Mutating a minibinder against a DUF1851 domain-containing protein

The target was a DUF1851 domain-containing protein from Alphaproteobacteria.

Target sequence: MPMLPQLFDELIGGRINQTTWLSDDALSSIGNVFPAPLVELYAQAGLCSIKGGRLQLCDPETLRGVLALVFGADKQFSHNNCHSFAFSSFGKIYCWSEVLAMVSVDMISGEVTSRGALGKIKAGAKIENQIYVPFSLSDDALDLDDEEGKPLFSRAAKKLGVLDIGECYGFFPAVALGGVRRIESLKRVSAPEHFAIIAQTLDFQLIDVQGYGRTKLVRAIG

Starting binder: MKRKYERQYKKDEGRIRKIFMRLMKLLGKDPEVRDELIKFFDEFMEDLEDEFRRYFHSNRRRRR

A model of the two together, with the target as the first chain:
Amino acid sequence: MPMLPQLFDELIGGRINQTTWLSDDALSSIGNVFPAPLVELYAQAGLCSIKGGRLQLCDPETLRGVLALVFGADKQFSHNNCHSFAFSSFGKIYCWSEVLAMVSVDMISGEVTSRGALGKIKAGAKIENQIYVPFSLSDDALDLDDEEGKPLFSRAAKKLGVLDIGECYGFFPAVALGGVRRIESLKRVSAPEHFAIIAQTLDFQLIDVQGYGRTKLVRAIG
Amino acid sequence: MKRKYERQYKKDEGRIRKIFMRLMKLLGKDPEVRDELIKFFDEFMEDLEDEFRRYFHSNRRRRR
């Protein structure tokens, strides 16, 4: 099956909340690094807030410095070959790589995963189809539960306000540094600034999520 | 706790299946296109379930 630009429309369901348009130079750069349906999404929707702000389409250059800090000198992952295209309101970053396919960087836990990095890409697979996955996630799957199992996003938006493009809800202290997932610990902050602080203070791990409750630590990133 | 997330996954799986069935009706007249759509859907569902497992992992490990 060739590229399916209309699939983004089905998965997003018309739930684009804000848009900041890309410069011609930014859009041209995006055209060099992403599969065509994703480039078309950038062209038609701009940098946008999706599903009430639970997910944002982002310029890969906005988080390039964050990825440089996360990956460091790692032989497999590089800020030069991993291009962020989306992030969730609590800090899951989704990247595309022609070498590794989709790369997920979880700023909440300091964890990275990728089918390509784990040797799980099947012969003949159309790896570019992984770009649709973050946009297919429901509101619940893009959310994060507090320590009592209650979803945080709607309460964060009500208490702190709806995120502008480039913002996230950050925990203080960060969960990976001992923070607790609760509404009182959240602040509305600049995503690249907040993520950079986490990336400077936390060592990241490559993980393999093999099933519900079955996660293997593969190696340190770097 | 797993039952909550498995129930959520089943709901999302159903929603995504409906989307692919609509695409099949629109694009699946050609047998070759139909076969490619089926392969795409199968691969996509594997990726979606992996992301749901990560969602479960994010919520479970922080519960203390």

All structures, and all effects on binding inferred from them, were computed rather than measured.

1. R22N shortened an arginine in the binder's first helix that formed a salt bridge with target E10. The mutant was predicted to bind about as well as the starting design, which remained the baseline. The asparagine found no lasting partner, so the bridge appeared dispensable.

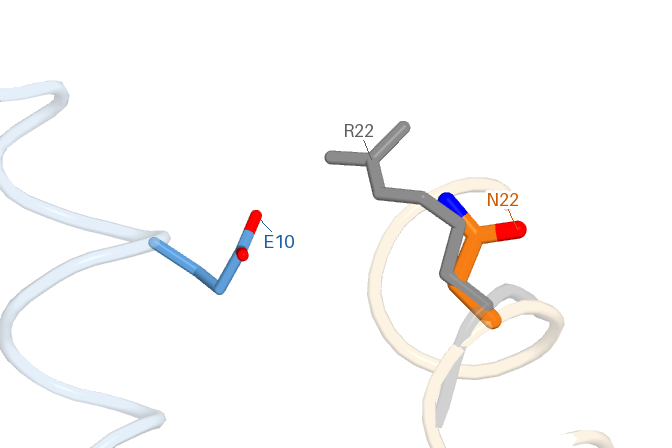
R22N and target E10, with the old side chain in gray, the new one in orange and target residues in blue. Only one of the repeated predictions is pictured each time, with dashes for its possible hydrogen bonds; the text follows the consensus of the predictions, so the two can differ.

2. R53P put proline into the second helix, where the arginine had lain against target Q210, G211 and Y212. Computed binding was essentially unchanged, and the baseline stayed. The binder shifted, bringing the proline against target A141, while binder Y5 traded its hydrogen bond to target D145 for contact with Y212 and G213. The new placement may have offset the losses.

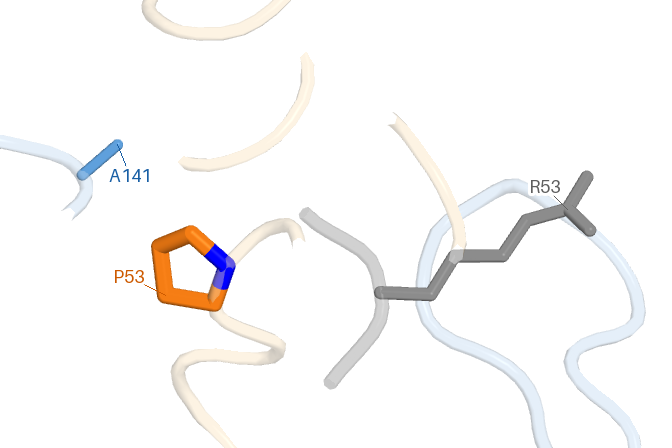
R53P and target A141, with the old binder laid onto the new pose.

3. V33I enlarged a second-helix residue that only grazed target M1. Predicted binding held level, and the mutation was not kept. Isoleucine made no persistent contact, suggesting that this position contributed little.

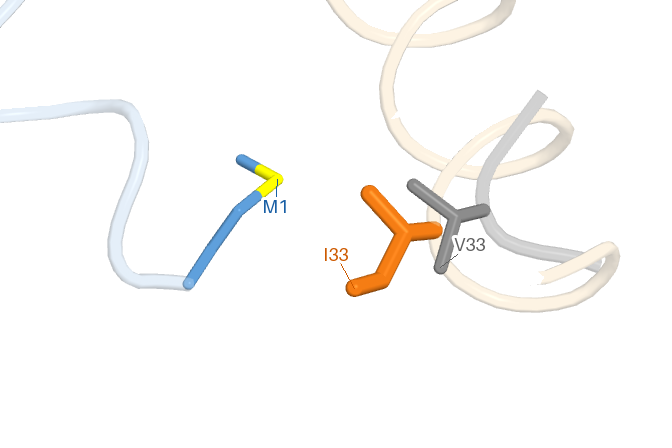
V33I and target M1.

4. K2R/I16H/E46Y/E49D changed K2, which rested on target Y212, and E46, which formed a salt bridge with target K122 and a backbone hydrogen bond to R115. Binder I16 brushed target L11 and S136, and E49 brushed Y212. The mutant was far less likely to bind, by the model, and was dropped. No reliable pose emerged. Losing the acid at 46 or making position 16 polar could have hurt, but neither was tested alone.

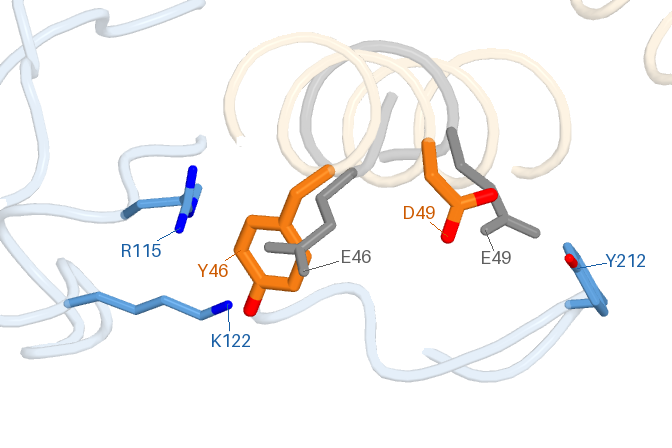
E46Y and E49D with target R115, K122 and Y212.

5. F40L/E46K/R54F/N59D altered residues along the second helix. F40 sat against target L4, L7, N129 and Y132, E46 paired with K122, R54 lay over T113 and V209, and N59 hydrogen-bonded to the backbone of D145. Computed binding fell sharply, so the baseline stood. The leucine no longer reached target Y132, while the phenylalanine added contact with K92 and E111. Binder K46 now faced target K122, and binder D59 faced target D145. Repulsion between these like charges was a plausible cause.

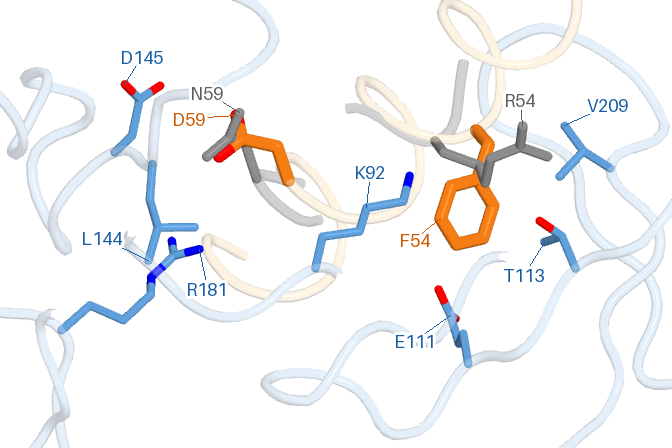
R54F and N59D with target K92, E111, T113, L144, D145, R181 and V209.

6. F44L replaced a second-helix aromatic ring that lay against target Y132, V133 and S136. This mutant was predicted to bind better and became the baseline. Leucine kept V133 and S136 but gave up Y132, and binder L48 settled against target S136, although binder E51 lost its hydrogen bond to target Y94. A smaller hydrophobic side chain probably let the helix seat more comfortably on this stretch of target helix.

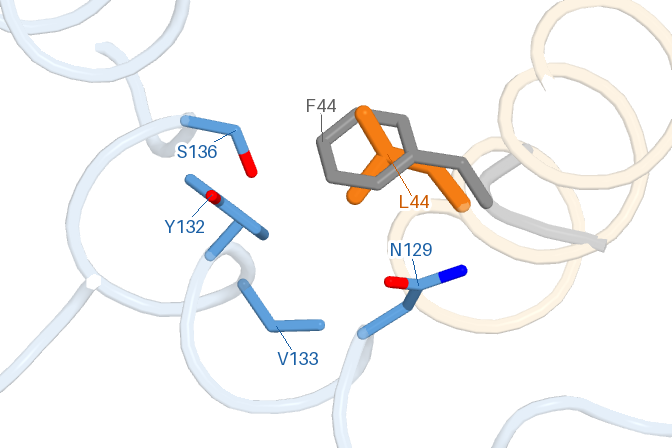
F44L with target N129, Y132, V133 and S136.

7. I16S/F40L/D47T/R62V, made on the F44L baseline, changed I16, which skimmed target L11 and S136, and F40, which contacted L7, N129 and Y132. It also replaced D47, the salt-bridge partner of target R115, and R62, which leaned on target V180. The mutant was expected to be a much weaker binder and was discarded. Serine lost touch with the target, leucine kept the ring's partners, and valine lay by target E147. Threonine still touched R115 but could not balance its charge, a likely cost that could not be separated from the other changes.

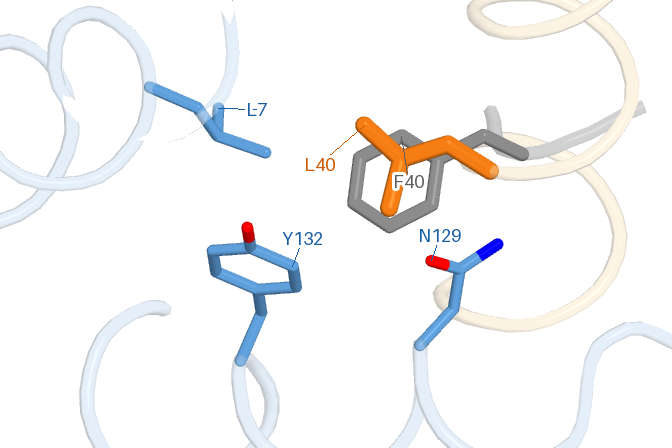
F40L with target L7, N129 and Y132.

8. R15A/L37F/L44K/F52L removed R15, which hydrogen-bonded to the backbone of target S136 and sat near K51. The other old side chains made nonpolar contacts, L37 with target M3, L44 with V133 and S136, and F52 with A141. Predicted binding dropped steeply, and the baseline was retained. The model could not place the mutant with confidence. Burying a lysine against target V133, where both phenylalanine and leucine had fitted, was the most obvious suspect, though an unproven one.

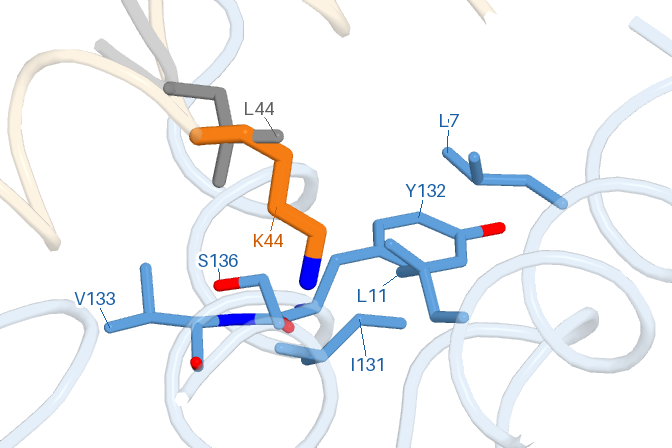
L44K with target L7, L11, I131, Y132, V133 and S136, the mutant laid onto the earlier design's pose.

9. R53K/S58V/N59D/R61K changed the binder's C-terminal end. R53 ran along target V209 through Y212, S58 hydrogen-bonded to K92, N59 bonded to the backbone of D145, and R61 grazed E147. The mutant was predicted to bind far worse and was set aside. K53 kept most of the arginine's contacts, V58 touched the target only lightly, and K61 had no stable partner. D59 gained a salt bridge to target R181 but again crowded D145 with negative charge. Its presence both here and in mutant 5 cast suspicion on it.

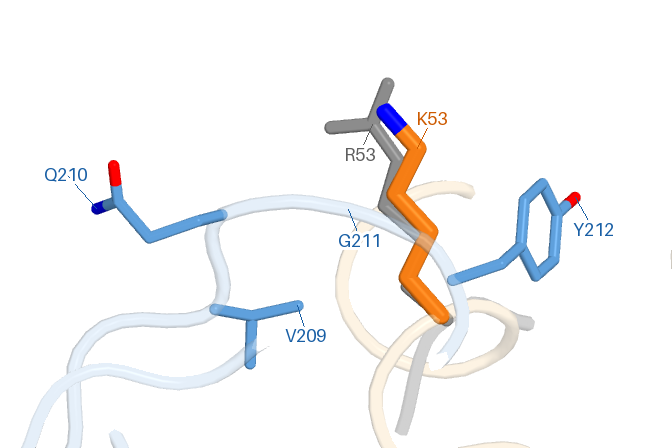
R53K with target V209, Q210, G211 and Y212.

10. I19W put a bulky ring in the first helix, where isoleucine rested against target E10. Computed binding went down, and the isoleucine stayed. Tryptophan reached target L7 and L11 as well as E10, so the contacts did not readily explain the decline. The ring may have been too large for the gap between binder and target.

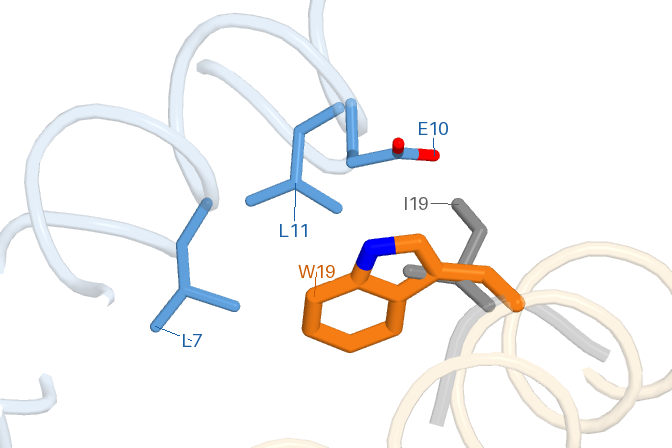
I19W with target L7, E10 and L11.

11. D12N/R53Q/F56Y/S58V changed both helices. D12 hydrogen-bonded to target S138 and S58 to K92, while R53 lay along V209 through Y212 and F56 covered Y212 and G213. The mutant was expected to be a stronger binder and, with F44L retained, became the new baseline. N12 kept the bond to target S138 and added backbone bonds to S136 and S138, and Q53 bonded to the backbone of Y212 and G213. Y56 kept the old ring's contacts, V58 made only glancing ones, and binder E51 gained a salt bridge to target K92. Amides can both donate and accept hydrogen bonds, which probably suited these exposed stretches of backbone, but no mutation could be credited individually.

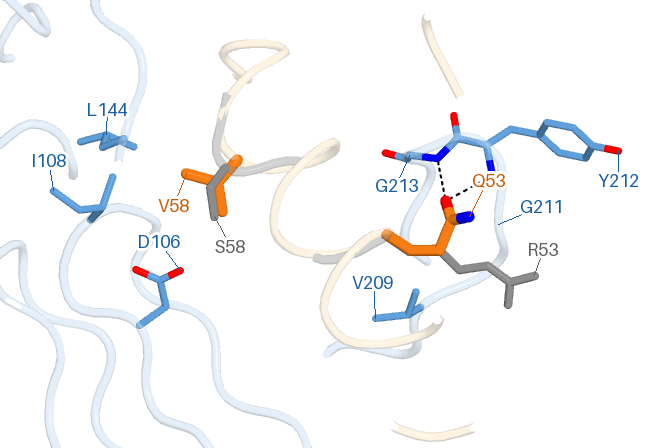
R53Q and S58V with target D106, I108, L144, V209, G211, Y212 and G213.

12. E6R reversed the charge of a first-helix residue with no regular target partner. The model found the mutant about as likely to bind as the baseline, which was kept. The arginine also stayed clear of the target, which probably explained the indifference. Elsewhere, binder E36 lost its salt bridge to target K126 at no apparent cost.

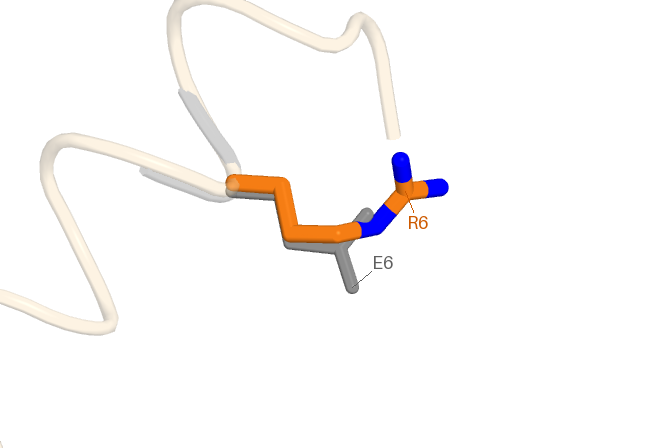
E6R, with no target residue near enough to be drawn.

13. L23V/L37N/D47P/R61P again replaced D47, which paired with target R115 and touched V133. L23 grazed target Q6 and L7, R61 grazed R181, and L37 had no consistent contact. Computed binding plunged, and the mutant was rejected. V23 gained contact with target M3, Q6, L7 and E10, while N37 and P61 contributed little. P47 lay against target R115, Q130 and V133 without the salt bridge. Losing that charge, as in mutant 7, and putting proline in mid-helix were both plausible causes.

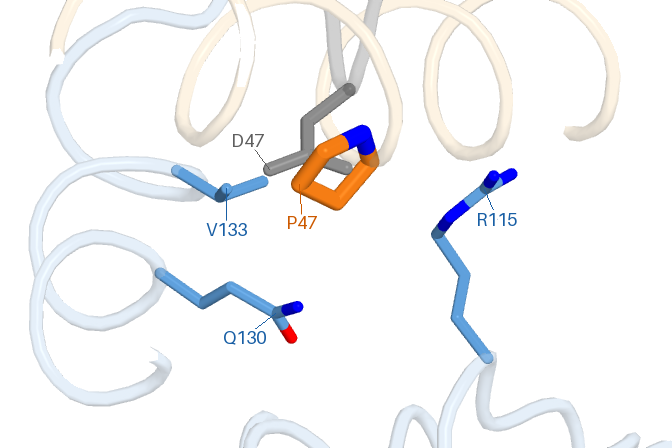
D47P with target R115, Q130 and V133.

14. L27I swapped a first-helix leucine that made no sustained target contact for its isomer. Predicted binding hardly moved, leaving the baseline in place. Isoleucine did not engage the target either. Binder N12 lost its bonds to target S138 while binder R15 regained the S136 backbone, suggesting that this polar network had comparable alternatives.

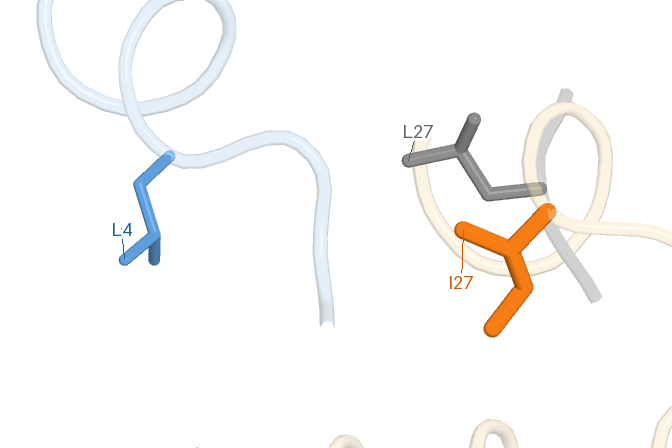
L27I and target L4.

15. R54L removed an arginine that now formed a salt bridge with target D106 and a hydrogen bond with S104, lay over T113 and V209, and sat close to K92. The mutant was expected to bind about equally well and was not adopted. Leucine kept only the contact with T113 and V209. Relief from the positive charge of K92 may have compensated for the lost polar bonds.

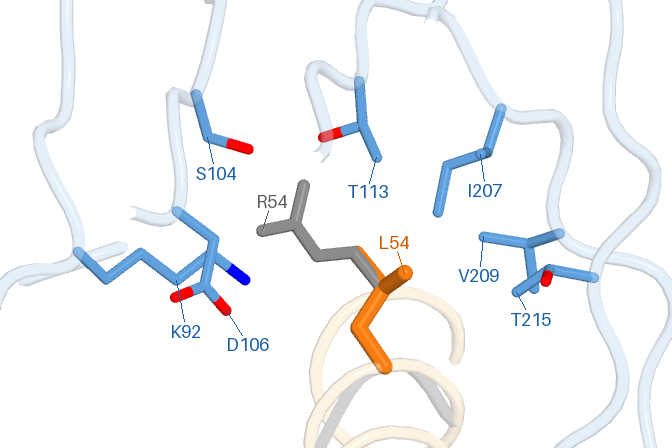
R54L with target K92, S104, D106, T113, I207, V209 and T215.

16. Y5V/E36K/E51Q/Y55L replaced several polar partners of the target. Y5 hydrogen-bonded to target D145, E36 paired with K126, E51 bound K92 and Y94, and Y55 lay on D140 and A141, bonding to the D140 backbone. Computed binding stayed about the same, as did the baseline. All those bonds disappeared, but Q51 kept contact with target V133 and L137, and V5 met Y212. K36 and L55 only brushed the surface. The lost bonds were either minor or offset by new ones, such as binder E43 to the backbone of target K126.

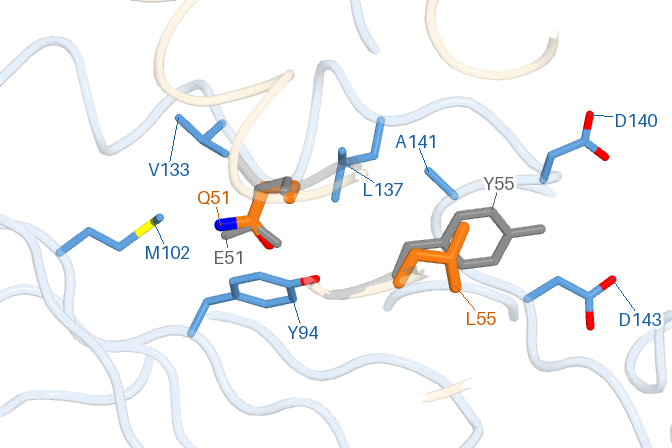
E51Q and Y55L with target Y94, M102, V133, L137, D140, A141 and D143.

17. R61K exchanged one basic residue for another in the binder's tail, where the arginine lightly touched target R181. There was no appreciable change in predicted binding, and the mutation was not carried forward. K61 hydrogen-bonded to R181 through its own backbone, which required no particular side chain. This neutrality made R61K an unlikely cause of the drop in mutant 9.

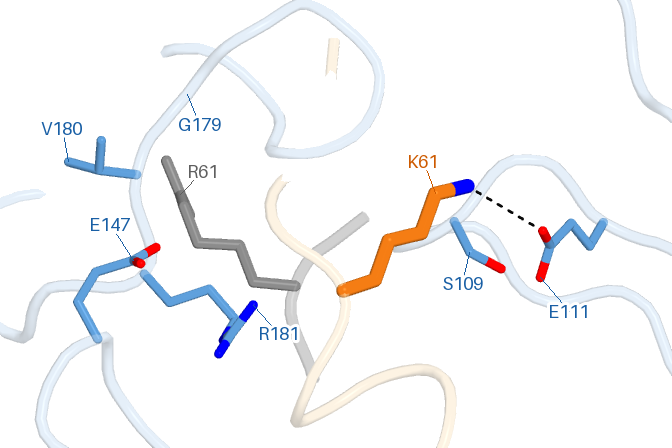
R61K with target S109, E111, E147, G179, V180 and R181.

The best design was mutant 11, carrying D12N/R53Q/F56Y/S58V on top of F44L. It was predicted to bind better than the start, with a confidently modelled interface.

Final binder: MKRKYERQYKKNEGRIRKIFMRLMKLLGKDPEVRDELIKFFDELMEDLEDEFQRYYHVNRRRRR

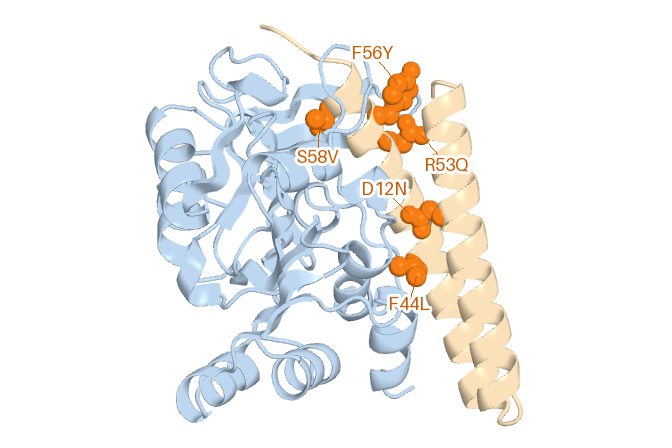
The final complex, with the target pale blue, the binder pale orange and the side chains that differ from the start as orange spheres.

The predictions favored a binder whose second helix carried most of the interface, with F40 against target L7, N129 and Y132 and a compact hydrophobic residue at 44 against V133 and S136. Leucine at 44 was the only gain traced to a single mutation. They also favored acids at binder 46, 47 and 50, facing target K122 and R115, although 50 was never varied and the others changed only in combination. Neutral amides at binder 12, 53 and 59 appeared to suit the target backbone around S138, Y212 and D145, with an aromatic ring at 56 over Y212 and G213.

The clearest thing to avoid was tryptophan at binder 19. Combined mutants also argued against lysine at 44 or 46, aspartate at 59, loss of the acid at 47, and possibly leucine at 40 or a polar residue at 16. The substitutions tried at 6, 22, 27 and 33, along with R54L and R61K, left predicted binding about level, so a salt bridge or hydrogen bond in the model did not by itself mark a position as essential.